The target was a DUF6968 domain-containing protein from an unclassified Aquabacter.

Target sequence: MLVLTHHLYLKTRKGERAFDIRVFQPVQLQVPVGTAWSCRYEIDWPDGPVKSEGFGFDALQALMSALKMVGAEIYSTTYHREGRLRAYETEEGYGFPVASSLQDLLVGVDAI

Starting minibinder: SRRELIEELFVQADQAYKASKSLARNPNPLVADLARRLLVPLEEAIDELADDDDDEEAIERRYPETGPQVLDALPVFRVAQRRAEADAAQ

All structures and binding effects described here were predicted by computation, not measured in a lab.

The first candidate paired L30D with L34E: probably a much worse binder. In the binder's second helix, Leu30 had rested against the target's Ser76, Thr77 and Arg81, and Leu34 against its Ser76 and Leu102. The variant could not be placed reliably. Carboxylates are costly to bury, which may be why they made poor replacements for these leucines.

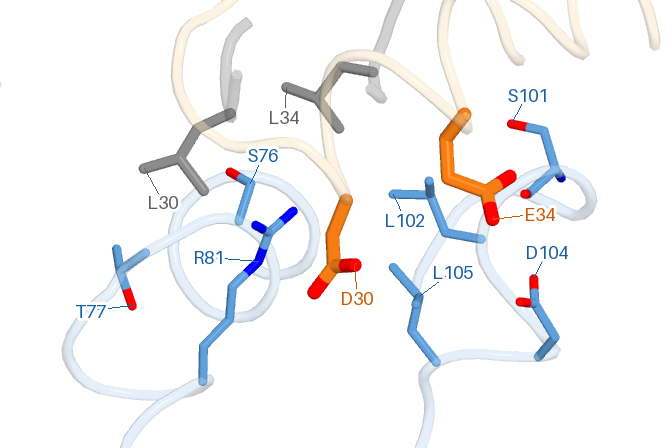
L30D and L34E, laid onto the earlier design's pose near target Ser76, Arg81 and Leu102, with old side chains gray, new ones orange and target residues blue. Here and below, any dashes link polar atoms that lie close in one sampled model; the text follows the consensus of the predictions, so the two can differ.

With L71T and V79M, both in the third helix, predicted affinity fell sharply. Binder Leu71 had only grazed the target's Phe57 and Gln61, while Val79 sat against its Met69, Ala72 and Glu73. No dependable pose emerged. Methionine may have been too long for valine's space, though the loss of leucine could also have mattered.

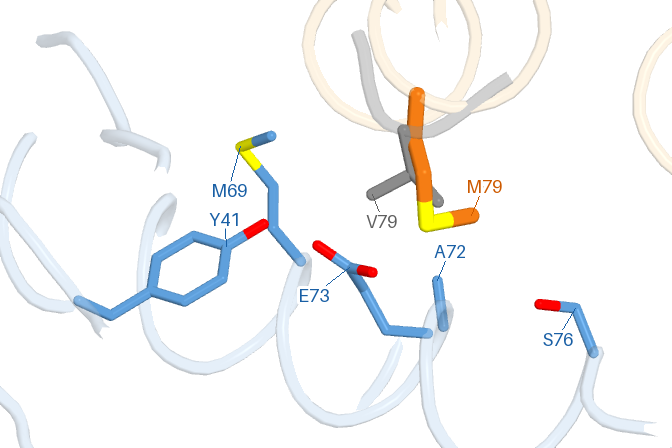
V79M beside target Met69, Ala72 and Glu73.

The binder bearing R37H and P75V was predicted to underperform the current lead, still the starting design. Its Arg37 had made a salt bridge to target Asp104 and a hydrogen bond to the Ser101 backbone. Histidine, shorter and mostly uncharged, hydrogen-bonded to Asp104 but kept neither original interaction. Binder Val75 added target Met69 to proline's contacts with Ser65 and Lys68, so losing the arginine seemed the likelier cause.

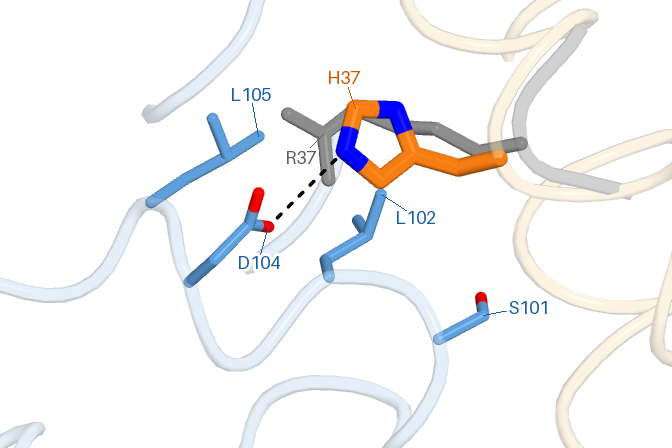
R37H with target Ser101, Leu102, Asp104 and Leu105.

The L71F and P75T variant's modelled grip was tighter than before, and it became the current lead. Where leucine had hardly reached the target, the broad Phe71 ring lay against its Phe55, Gly56, Phe57 and Gln61, plausibly covering more of an aromatic patch. Binder Thr75 touched target Ser65, Lys68 and Met69. Elsewhere, the binder's Ser1, Leu5 and Tyr63 gained contacts with target Val33, Gly34 and Phe57, respectively. Neither substitution was tested alone, so they shared the credit.

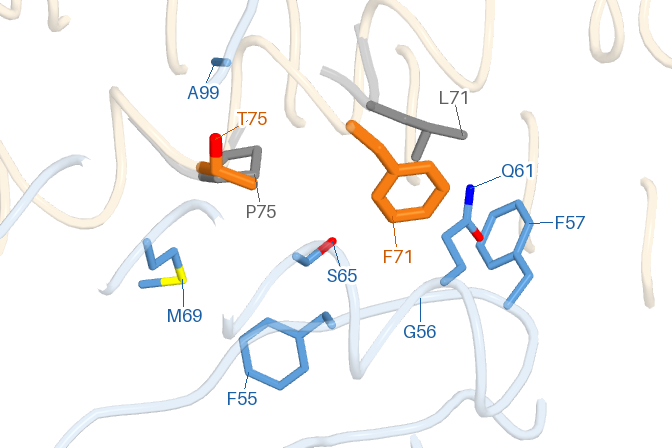
L71F and P75T among target Phe55, Phe57, Gln61, Ser65 and Met69.

For I6L with L30I, the binding prediction was a loss relative to the current lead. Binder Ile6, in the first helix, had touched target Phe57, but leucine made no lasting contact. At position 30, isoleucine kept target Ser76 and lost Thr77, Thr78 and Arg81. Both substitutions merely moved a branch point, suggesting that shape mattered as well as hydrophobicity.

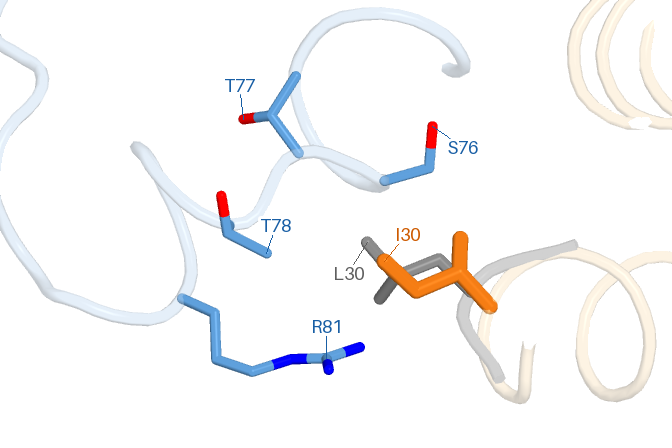
L30I near target Ser76, Thr77, Thr78 and Arg81.

Next came L5I with L30R: probably a worse binder. Binder Leu5 had spanned the target's Val33, Gly34 and Phe57, whereas isoleucine reached only Phe57, and the backbone hydrogen bond from binder Ser1 to Val33 disappeared. The new Arg30 hydrogen-bonded to target Thr78 but put a positive charge near target Arg81, where repulsion may have offset that gain.

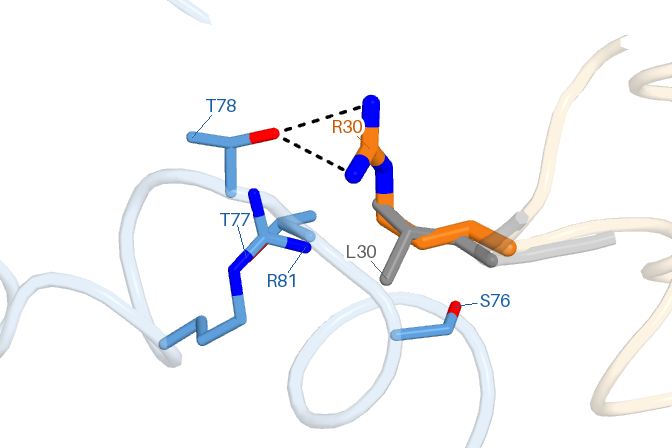
L30R beside target Thr78 and Arg81.

After E8F and T75A, computed affinity held about level, and the current lead stayed. Binder Phe8 made fuller contact with target Val33 than glutamate had, while Ala75 only brushed the target's Ser65 and Met69. Binder Asp72 also lost its side-chain hydrogen bond to target Ser100. Gains and losses may have cancelled, or neither position mattered much.

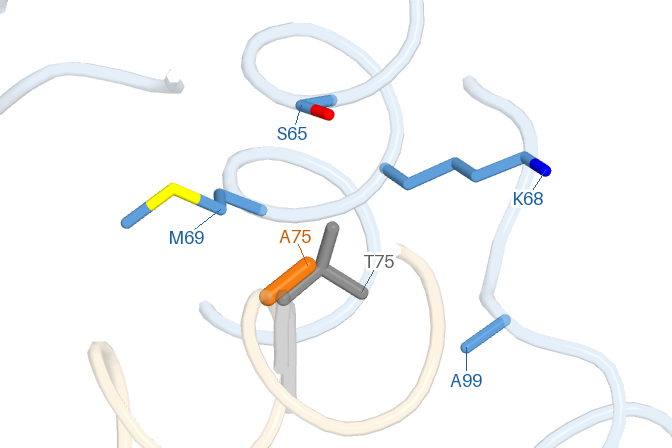
T75A with target Ser65, Lys68 and Met69.

The candidate carrying E4F and L34V was expected to fall far short of the current lead. Binder Phe4 touched target Val33, as glutamate had. The clearer change was at position 34, where the shorter valine scarcely reached the target's Ser76 and Leu102. That suggested leucine's length was useful, although a cost from the phenylalanine could not be excluded.

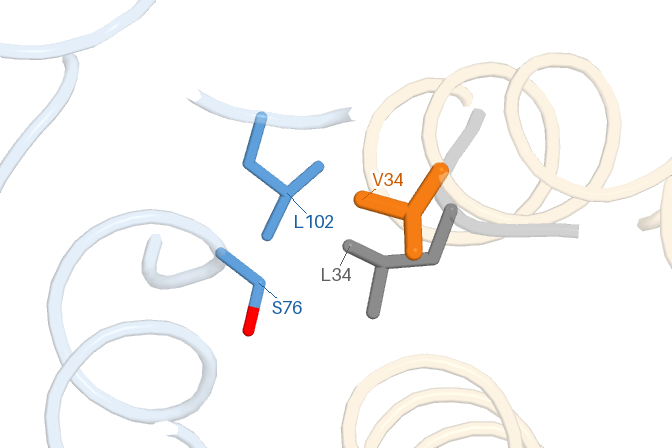
L34V facing target Ser76 and Leu102.

The predicted hold of the S1T and D72L variant was much looser, and its position on the target was uncertain. Binder Ser1 had bonded to target Val33 through its backbone, which threonine could in principle also do. Binder Asp72 had formed a salt bridge with target Lys68 and hydrogen bonds to the backbone and side chain of Ser100. A leucine side chain can do none of that, making D72L the stronger suspect.

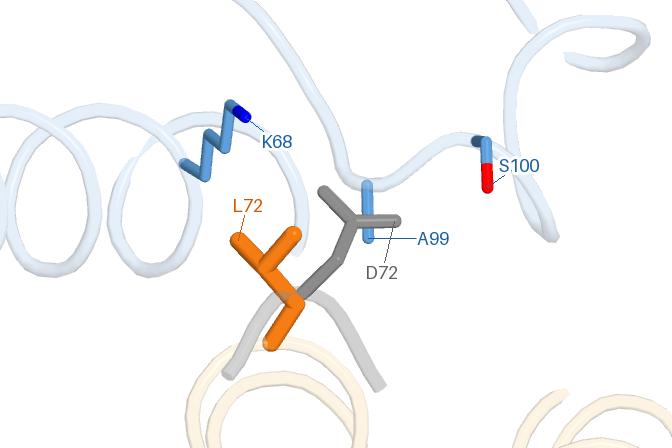
D72L near target Lys68, Ala99 and Ser100.

Modelled binding for L9Y with R37L showed a large loss. Binder Tyr9 kept leucine's contact with target Phe57, but Ser1 and Leu5 came away from the target's Val33. Binder Leu37 only skimmed the target's Ser101, Leu102 and Leu105 and had no charge to offer Asp104. As with histidine, arginine's reach and charge appeared to be missed.

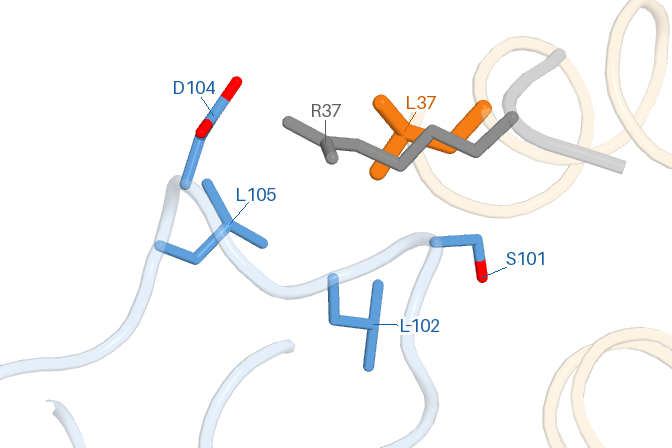
R37L with target Ser101, Leu102, Asp104 and Leu105.

Then came R78A with R82Y, in the third helix: probably a far weaker binder. Binder Arg78 had hydrogen-bonded to the target's Glu53 backbone and lain along Phe55 and Met69, of which alanine kept only Met69. Binder Tyr82 still touched target Val50 but lost the salt bridge to Glu73. Each arginine had offered both a greasy stem and a polar tip, a combination these replacements seemingly could not match.

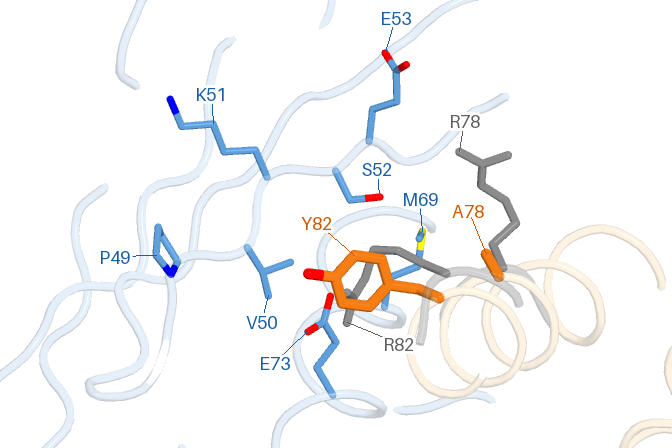
R78A and R82Y near target Val50, Glu53, Met69 and Glu73.

As a result of D72R and R83H, expected affinity dropped steeply, leaving no trustworthy pose. Reversing the charge at binder position 72 would put a cation beside target Lys68, a plausible source of repulsion. Histidine may also have been too short to reproduce binder Arg83's hydrogen bonds to the backbone and side chain of target Ser76.

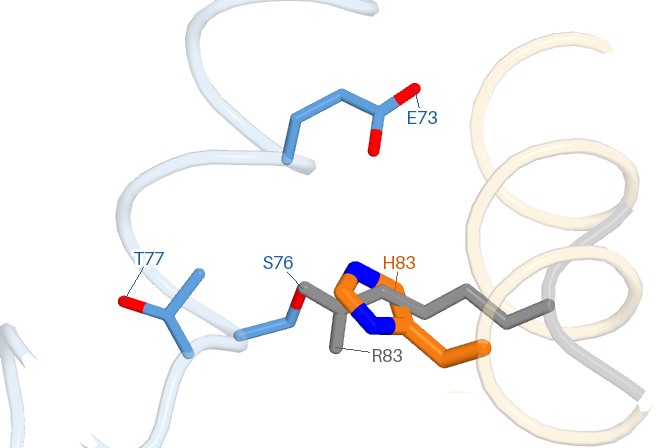
R83H near target Glu73, Ser76 and Thr77.

The binder with E4G and R82V was predicted to do worse than the current lead. Its Gly4 had little contact with target Val33, and glycine tends to destabilize helices. Its Val82 lost both arginine's contact with target Val50 and the salt bridge to Glu73, again pointing to a long, positive side chain there.

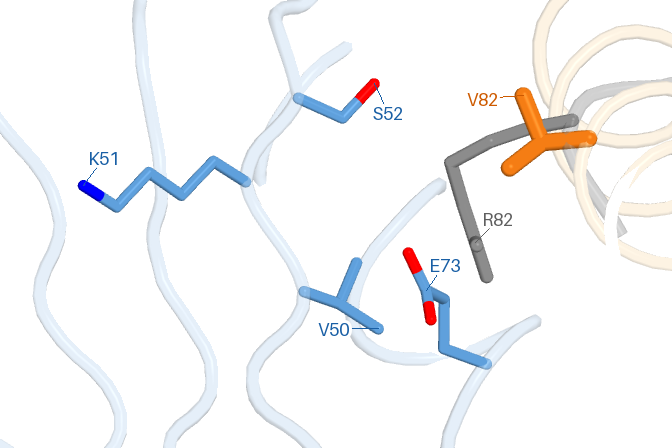
R82V with target Val50 and Glu73.

The V76M and R83N candidate's computed grip was far looser than the current lead's. Binder Met76 extended beyond valine's contact with target Leu102 to Ala99 and Ser101, but binder Asp72 lost its hydrogen bonds to Ser100, perhaps through crowding. Binder Asn83 still bonded to the side chain of target Ser76, though no longer to its backbone. The added packing apparently did not repay the lost polar contacts.

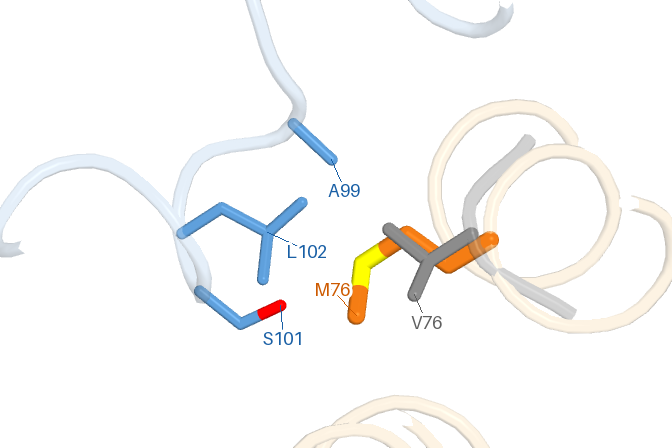
V76M beside target Ala99, Ser101 and Leu102.

For F71N with D72I, predicted binding fell far below the current lead. Binder Asn71 gave up the target's Phe55, Gly56, Phe57 and Gln61 for a hydrogen bond to Ser65. Binder Ile72 touched the target's Lys68, Met69 and Ala99 without aspartate's salt bridge or hydrogen bonds. In effect, a polar group had replaced one suited to an aromatic patch, and a nonpolar group one suited to a charged site.

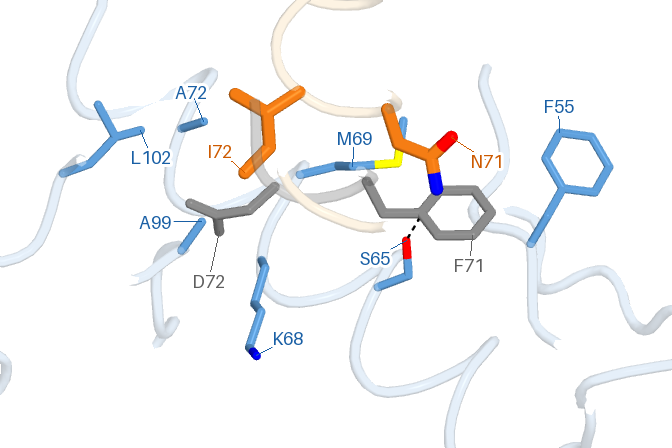
F71N and D72I near target Phe55, Ser65, Lys68 and Ala99, with the old binder laid onto the new pose.

Another candidate combined E4A with F10L, both in the first helix: probably a better binder, and it became the current lead. Binder Ala4 touched target Val33 as glutamate had, and position 10 had no persistent target contact before or after. Binder Arg37 gained contact with target Leu102, but the contacts did not really explain the improvement. Alanine's preference for helices or altered packing within the binder may have helped.

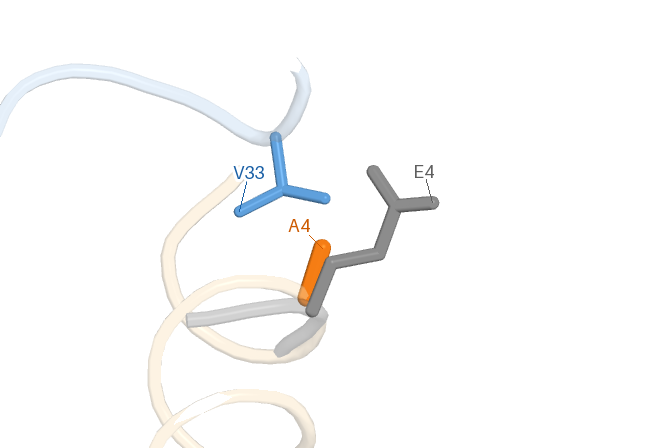
E4A next to target Val33.

With L5Q and D52P, modelled affinity decreased. Binder Leu5 had covered the target's Val33, Gly34, Thr35 and Phe57, while the polar glutamine kept only Phe57. Binder Ser1 and Ala4 also lost Val33, suggesting that leucine had helped seat this end of the helix. Binder position 52, in a loop, had no steady contact either way, though proline could have affected the fold.

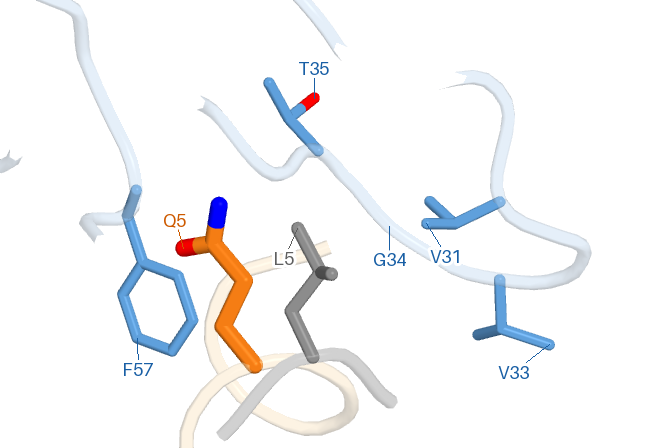
L5Q among target Val33, Gly34, Thr35 and Phe57.

The best design overall carried E4A, F10L, L71F and P75T. It had a confidently modelled interface and was predicted to bind far better than the starting design.

Final sequence: SRRALIEELLVQADQAYKASKSLARNPNPLVADLARRLLVPLEEAIDELADDDDDEEAIERRYPETGPQVFDALTVFRVAQRRAEADAAQ

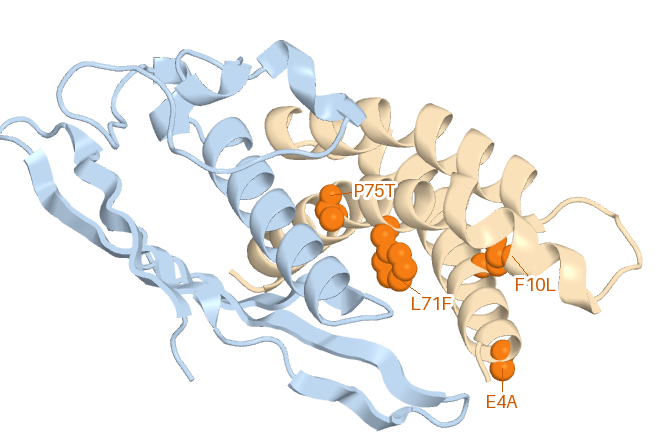
The whole final complex, with the target pale blue, the binder pale orange and side chains that differ from the start as orange spheres.

Since substitutions came in pairs, the preferences at individual positions were inferences. For packing, the predictions favored an aromatic ring at binder position 71 against the target's Phe55 and Phe57. They favored leucine at 5 over target Val33 and Gly34, and at 30 and 34 around target Ser76. Compact valines suited binder positions 76 and 79, facing target Leu102 and Met69, while position 75 seemed more tolerant.

For polar contacts, they favored aspartate at binder position 72, meeting target Lys68 and Ser100. They also favored arginines at 37, 78, 82 and 83, reaching the target's Asp104, Glu53 backbone, Glu73 and Ser76, respectively.

The predictions argued against removing or reversing the charge at binder position 72, replacing those arginines, putting methionine in place of those valines, and exchanging the leucines at 5, 30 and 34 for polar, charged or beta-branched side chains.